User: Which surface of this fungal cytochrome b5 heme-binding domain-containing protein does the nanobody cover?

Target: MVPPTTTKPPPKPSAKRGKVMLAPGHGPLDWANLKKSGQDLRGVDTLLRVTPSMLKEHRTRDDAWSAFNGKVYNVTSYLPYHPGGEKELMRVAGRDGSKLFALTHAWVNLDYMLDACLIGFLVPEP

Starting nanobody: QVQLVESGGGSVQAGGSLRLSCAASGVTSSLNIMGWFRQAPGKQREFVAAIDLGSGSTYYADSVKGRFTITRDNAKNTMYLQMDSLKPEDTAVYYCNALSYLGDGGTPEYWGQGTQVTVSS

A model of the two together, with the target as the first chain:
């Protein structure tokens, strides 16, 4: 039997800020259901060879790509579902987000989470 | 440096099969993704298939899905493309491709010399 803890500090007013205020219908199950729905989350007809210059062209909230460990994803549809919020993910829109991701999301299986969003592979400029 | 050598190309009639091989040599421990591209005369090079060497995940162009299978043999640093139900539209030079991700943003890219696949009616 675990001993009871004595008391917890009062909840801080900001404890519910950012992270818990995802719009209704944007939890992890909702993302999984969207991926299975057949809706086009990629916006491309084939897997692309994506240069850093091409990646930079897709850095707005309505058209966001990012690269993680050499794979390029269209993250636009994922933004509302990201547990850290849209602003955190937008920090790497249009760029290689691998270093930031490794520091903050080491436990996330990207191949599973973003599998339906894969659009190509990061390659060197010609 | 990484060197890629393709083999297994040739001529086959429509409906037939070929198996392409790509042997990688050199400093291969940093390779992240290997794959196949193809280029028909007068067309742009297009993606065919890829395999993530860490996870084993495979990726295919829609035009080949269900007909082509990419695999690897880690013991031999060799990647294979099994091509079944071949069509004249599959006629092209097939190139092995490999990418490294160095963790500092560098993504060195390597290409083989290409192998011709010809599918006749």
């Amino acid at each position: 039997m675990v001993p009871p803890t004595t008391t917890k500090p009062p909840p801080k007013p900001s404890a519910k800020r950012g992270k818990v205020m995802l719009a209704p219908g944007h939890g992890p199950l909702d993302w999984a259901n969207l991926k299975k729905s057949g809706q086009d989350l990629r916006g491309v007809d084939t897997l692309l060879r994506v240069t850093p210059s091409m990646l930079k062209e897709h850095r707005t909230r309505d058209d966001a790509w990012s690269a993680f460990n050499g794979k390029v994803y269209n993250v636009t549809s994922y933004l509302p579902y990201h547990p850290g919020g849209e602003k955190e993910l937008m920090r790497v829109a249009g760029r290689d987000g691998s270093k930031l991701f490794a520091l903050t999301h080491a436990w996330v299986n990207l191949d599973y989470m973003l599998d339906a969003c894969l659009i190509g592979f990061l390659v060197p400029e010609p | 440096q990484v060197q890629l050598v393709e083999s297994g190309g040739g001529s086959v009639q429509a409906g037939g099969s070929l198996r392409l091989s790509c042997a990688a040599s050199g400093v291969t421990s940093s390779l992240n993704i290997m794959g196949w591209f193809r280029q028909a005369p007068g067309k742009q090079r297009e993606f065919v298939a890829a395999i993530d060497l860490g996870s084993g995940s495979t990726y295919y162009a829609d035009s080949v899905k269900g007909r082509f299978t990419i695999t690897r043999d880690n013991a031999k640093n060799t990647m294979y493309l099994q091509m079944d139900s071949l069509k004249p539209e599959d006629t092209a030079v097939y190139y092995c491709n490999a990418l490294s991700y160095l963790g500092d943003g560098g993504t060195p890219e390597y290409w083989g010399q290409g192998t011709q696949v010809t599918v006749s009616s």

Model: It covers strands and loops around the target's hydrophobic F121, L122 and V123, bordered by the charged R49 and K71. All structures and outcomes here are predictions rather than measurements, and real binding may differ.

User: The first trial is E109D in CDR3. The glutamate forms a salt bridge with target R49 and touches V123 and P124. Is the variant a worse binder?

Model: Yes, it is predicted to bind worse, with no reliable placement. Aspartate keeps the charge but may lack the reach in this design.

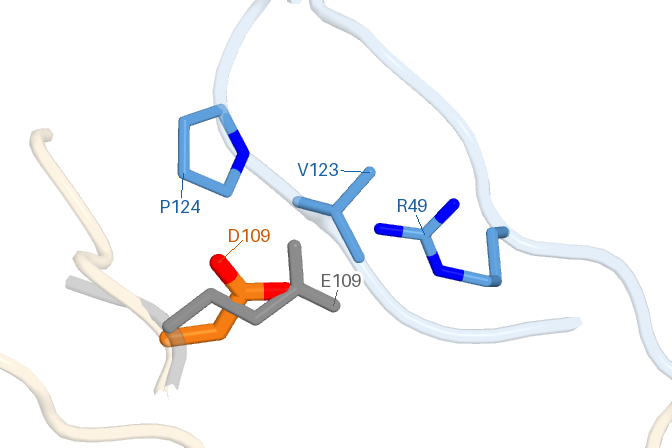
E109D is overlaid on the earlier pose, with the old side chain gray, the new one orange, and target R49, V123 and P124 blue. These views use one predicted model apiece and draw its polar contacts as dashes; the text goes by what most predictions agree on, which may be fewer bonds.

User: Binder G105 grazes target D96. Tighter or looser after G105T?

Model: Looser, by prediction. No dependable pose emerges to explain why, and the starting design remains the baseline.

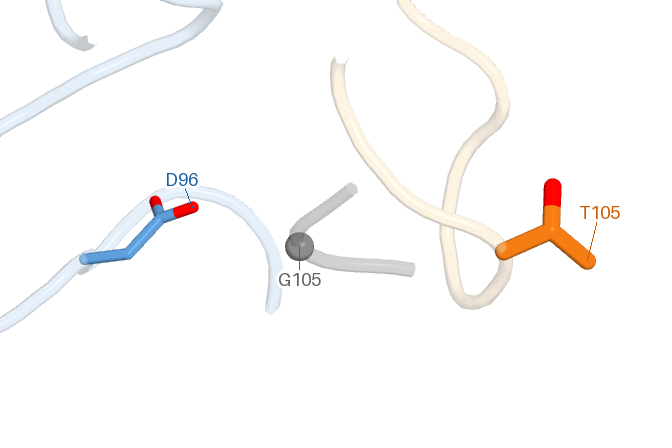
G105T is overlaid on the earlier pose beside target D96.

User: In CDR2, S55 and S57 both skim target D111. Is S55T with S57D better, worse or a tie?

Model: Better, as modelled. T55 still skims target D111, while D57 just reaches target K71. Opposite charges may help, but neither substitution can be credited alone. Both enter the baseline.

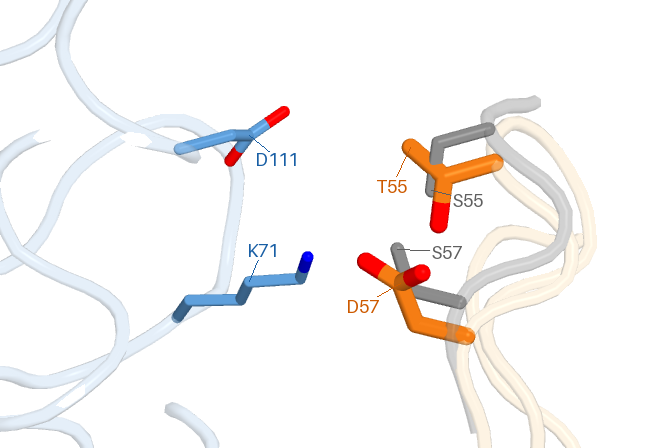
S55T and S57D appear with target K71 and D111.

User: Binder Y59 lies against target L47, L118 and F121 and hydrogen-bonds to K71. Binder Y101 contacts target N69, G70, D96 and S98, hydrogen-bonding to the last two. Does Y59V with Y101S strengthen binding?

Model: No, predicted binding gets far weaker, and the pose is uncertain. Removing both rings probably costs packing and hydrogen bonds, though their shares cannot be separated.

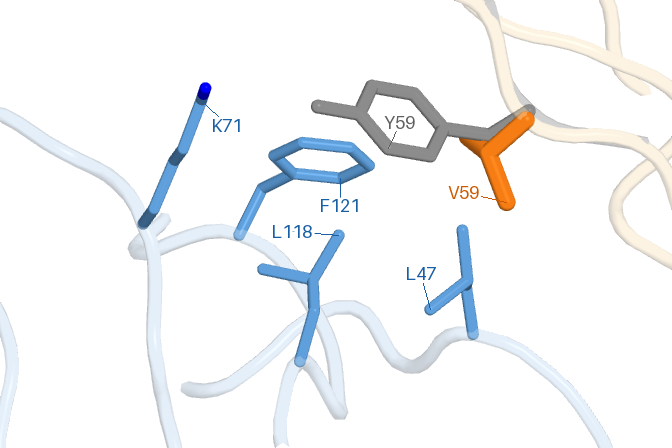
Y59V is overlaid on the earlier pose near target L47, K71, L118 and F121.

User: Binder E109 still meets target R49, V123 and P124. Does E109D lose or gain affinity on this baseline?

Model: It loses a great deal of predicted affinity. Again there is no trustworthy pose, so shorter reach remains only a possible cause.

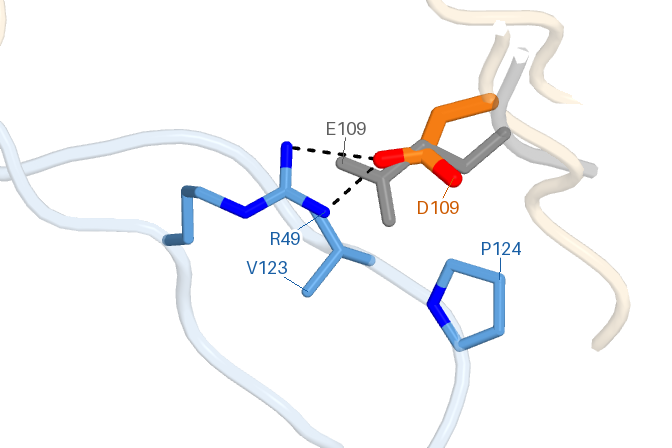
E109D appears with target R49, V123 and P124.

User: G103 in CDR3 has no consistent target contact. Does G103P make a worse binder?

Model: No, it is expected to bind better, and it carries forward. Proline makes no lasting contact either, but binder Y101 now touches target L122 and hydrogen-bonds to the G70 and L122 backbones. Packing is lost between binder D52, L99 and Y101 and target K71, F121 and N69, respectively. Replacing flexible glycine may settle the loop into a useful shape.

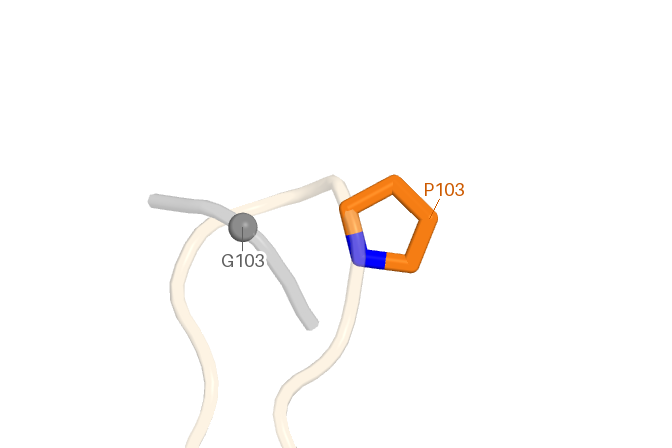
G103P is shown with no target residue close enough to draw.

User: T107 in CDR3 brushes target L122, V123 and P124. Tighter or looser after T107I?

Model: Far tighter in the prediction, so it joins the baseline. Isoleucine nestles against all three, and this nonpolar patch probably prefers its hydrocarbon to threonine's hydroxyl. Binder F47 gains target F121, and the binder's P103 backbone hydrogen-bonds to target K99. Binder Y59, E109 and W111 give up their respective links to target K71, V123 and R49.

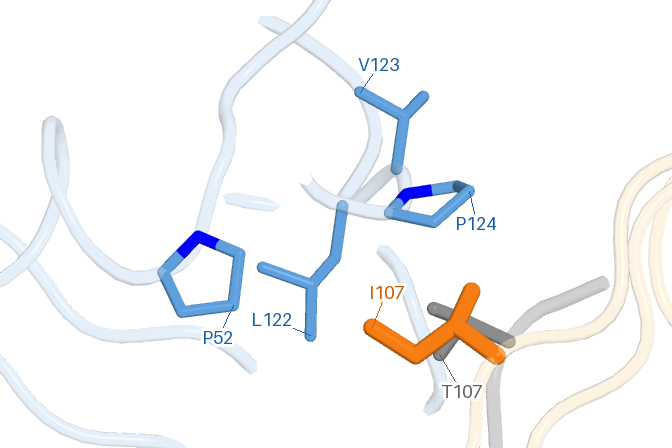
T107I appears with target P52, L122, V123 and P124.

User: Binder T55 grazes target D111, while binder Y101 contacts target N69, G70 and L122 and keeps its backbone hydrogen bonds. Tag T55M with Y101F: better, worse or tie?

Model: Worse, by a large computed margin, with no convincing pose. Phenylalanine lacks tyrosine's hydrogen-bonding hydroxyl, a plausible cause, but this trial cannot exclude the methionine.

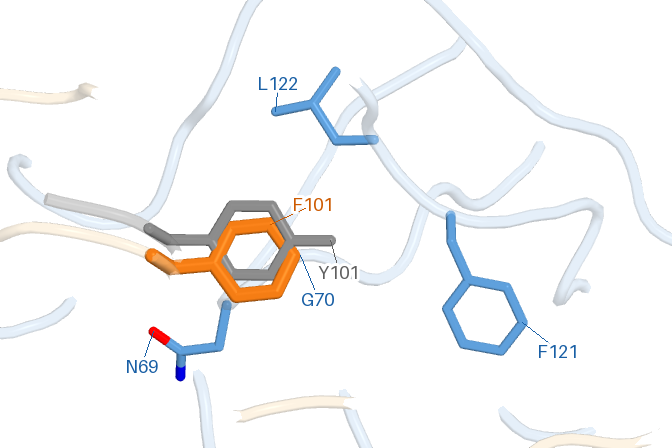
Y101F appears with target N69, G70, F121 and L122.

User: Binder T55 skims target D111, and binder I107 covers target L122, V123 and P124. Does T55Y with I107F strengthen binding?

Model: No, modelled binding gets weaker. Y55 hardly reaches target D111, while F107 keeps the patch and adds target P52. Binder E109 and W111 regain their lost contacts, but F47 and P103 lose their recent ones. Extra bulk at either position may shift the fit.

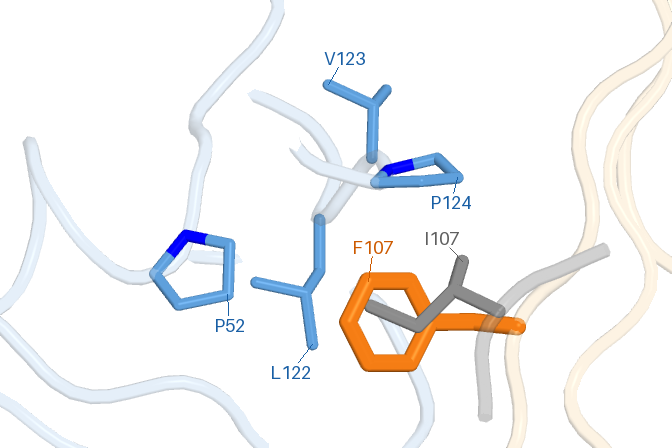
I107F appears with target P52, L122, V123 and P124.

User: Binder Y101 rests against target N69, G70 and L122. Does Y101T lose or gain affinity?

Model: It is predicted to lose heavily, and its placement is unreliable. Threonine has a hydroxyl but is probably too short to carry it to the target's backbone.

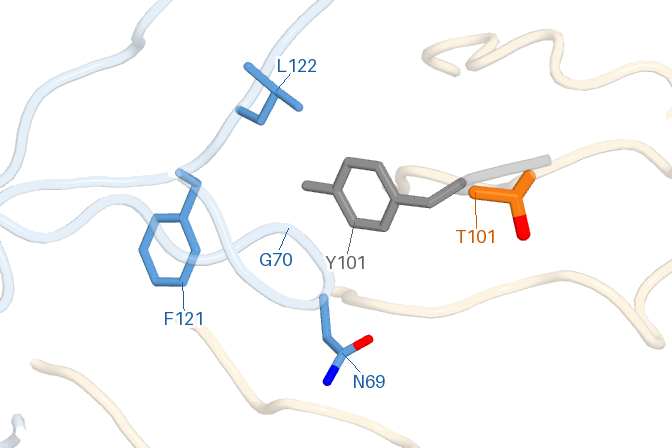
Y101T is overlaid on the earlier pose near target N69, G70, F121 and L122.

User: Binder E109 now pairs with target R49 and touches P124. Is E109D worse than this baseline?

Model: No, it is expected to bind about the same, and the baseline keeps E109. Aspartate preserves both contacts. Binder N97 gains a hydrogen bond to target R49 and binder D52 and Y59 gain contacts with target K71, while binder F47 loses target F121 and binder P103 loses target K99. With P103 and I107 present, CDR3 may be secure enough to tolerate the shorter acid.

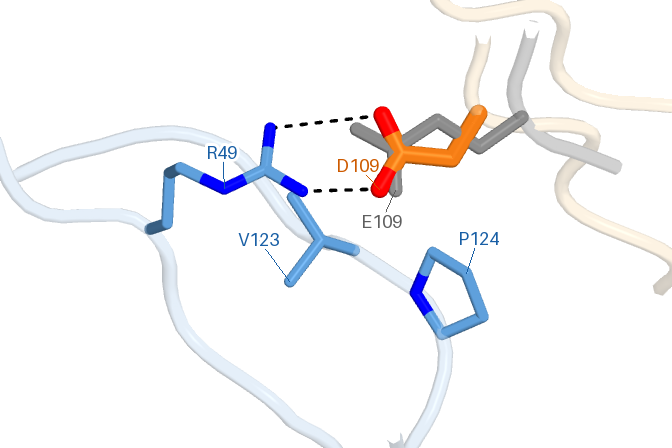
E109D is drawn beside target R49, V123 and P124.

User: Y59 in CDR2 leans on target L118 and F121. Tighter or looser after Y59G?

Model: Much looser, as computed. Glycine only brushes target L47. Binder D57 gains a salt bridge to target K71, but binder D52 approaches the like-charged target D111. Losing the ring likely leaves hydrophobic surface uncovered.

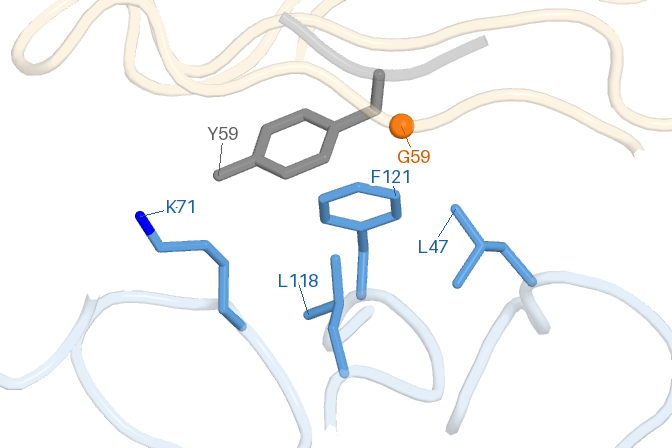
Y59G appears with target L47, K71, L118 and F121.

User: Y59K puts lysine in place of that ring on target L118 and F121. Better, worse or tie?

Model: Far worse in the prediction, with no settled pose. A flexible, charged chain is probably a poor replacement for a flat ring here.

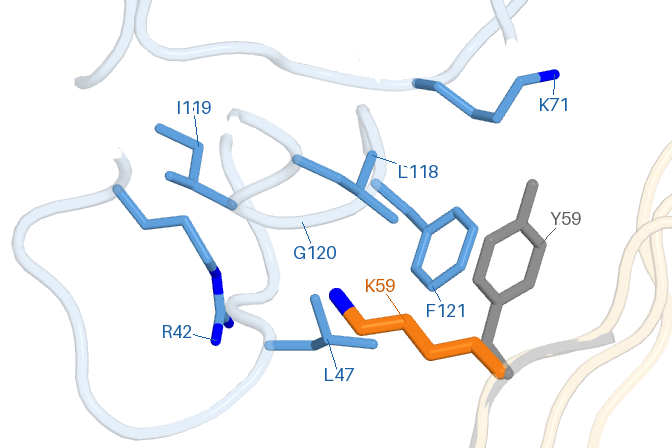
Y59K is overlaid on the earlier pose among target residues including L47, K71, L118 and F121.

User: L99 in CDR3 touches target V123. Does L99W strengthen binding?

Model: No, predicted binding gets much weaker. Tryptophan touches both target F121 and V123, so the contacts do not explain the loss. Its bulk may strain the loop.

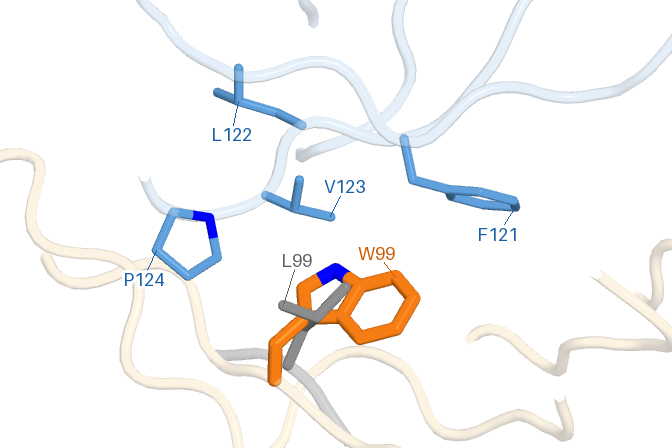
L99W appears with target F121, L122, V123 and P124.

User: Binder Y101 hydrogen-bonds to the backbones of target G70 and L122. Does Y101F alone lose or gain affinity?

Model: It loses much of its computed affinity and cannot be placed reliably. Only the hydroxyl is removed, which suggests those bonds matter. This substitution could by itself account for the earlier result with T55M.

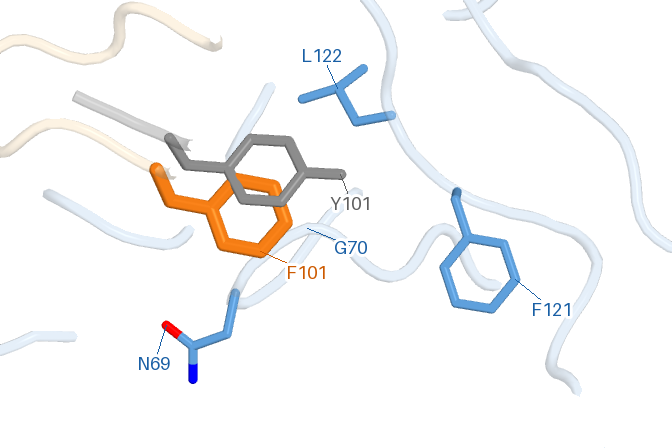
Y101F is drawn beside target N69, G70, F121 and L122.

User: The backbone of binder P103 hydrogen-bonds to target K99. Does P103I make a worse binder?

Model: No, modelled binding is about the same, and P103 stays. Isoleucine keeps the backbone bond. Both residues restrict the backbone more than glycine does, which may matter more than proline's ring itself.

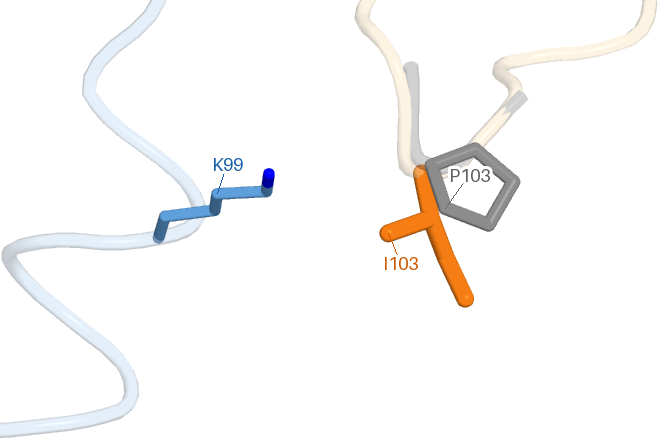
P103I appears with target K99.

User: Binder L99 sits against target V123. Tighter or looser after L99F?

Model: Far looser, by prediction. Phenylalanine keeps target V123 and adds P124, so, as with tryptophan, extra contact does not mean a better fit. Aromatic rings may be too bulky here.

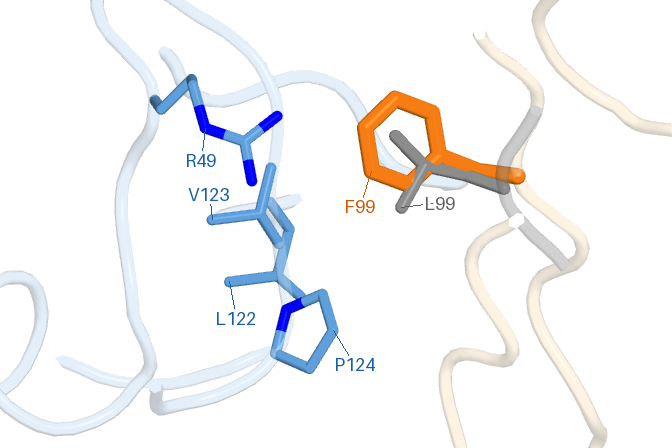
L99F appears with target R49, L122, V123 and P124.

User: Which design is best overall?

Model: The one carrying S55T, S57D, G103P and T107I. It is predicted to bind far better than the start, with a confidently modelled interface.

Final nanobody: QVQLVESGGGSVQAGGSLRLSCAASGVTSSLNIMGWFRQAPGKQREFVAAIDLGTGDTYYADSVKGRFTITRDNAKNTMYLQMDSLKPEDTAVYYCNALSYLPDGGIPEYWGQGTQVTVSS

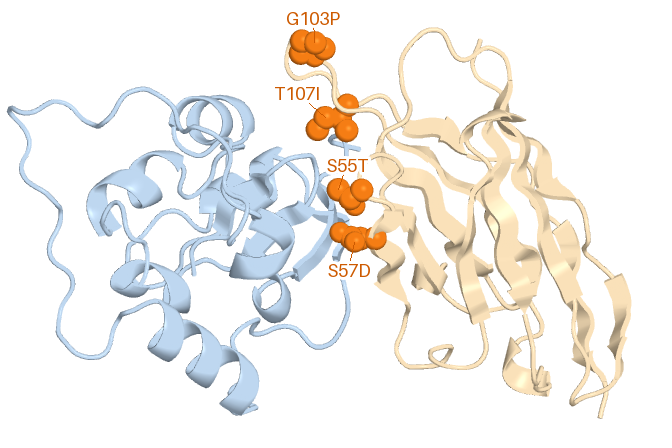
The final complex shows the target in pale blue, the binder in pale orange and the substituted side chains as orange spheres.

User: What does this target want from a binder?

Model: The predictions favor hydrophobic cover for target F121 from binder I33, F47, A50 and Y59, though only Y59 is varied here. Along target L122 to P124, they favor aliphatic side chains at binder 99 and 107. Binder 101 does best as tyrosine, hydrogen-bonding to the target's backbone, and binder 103 as proline or isoleucine. The acidic binder D52 and E109 pair with target K71 and R49, with glutamate the safer choice at 109.

In the binder, the predictions argue against losing the ring at 59 or the hydroxyl at 101, and against aromatics at 99, threonine at 105, and T55Y combined with I107F.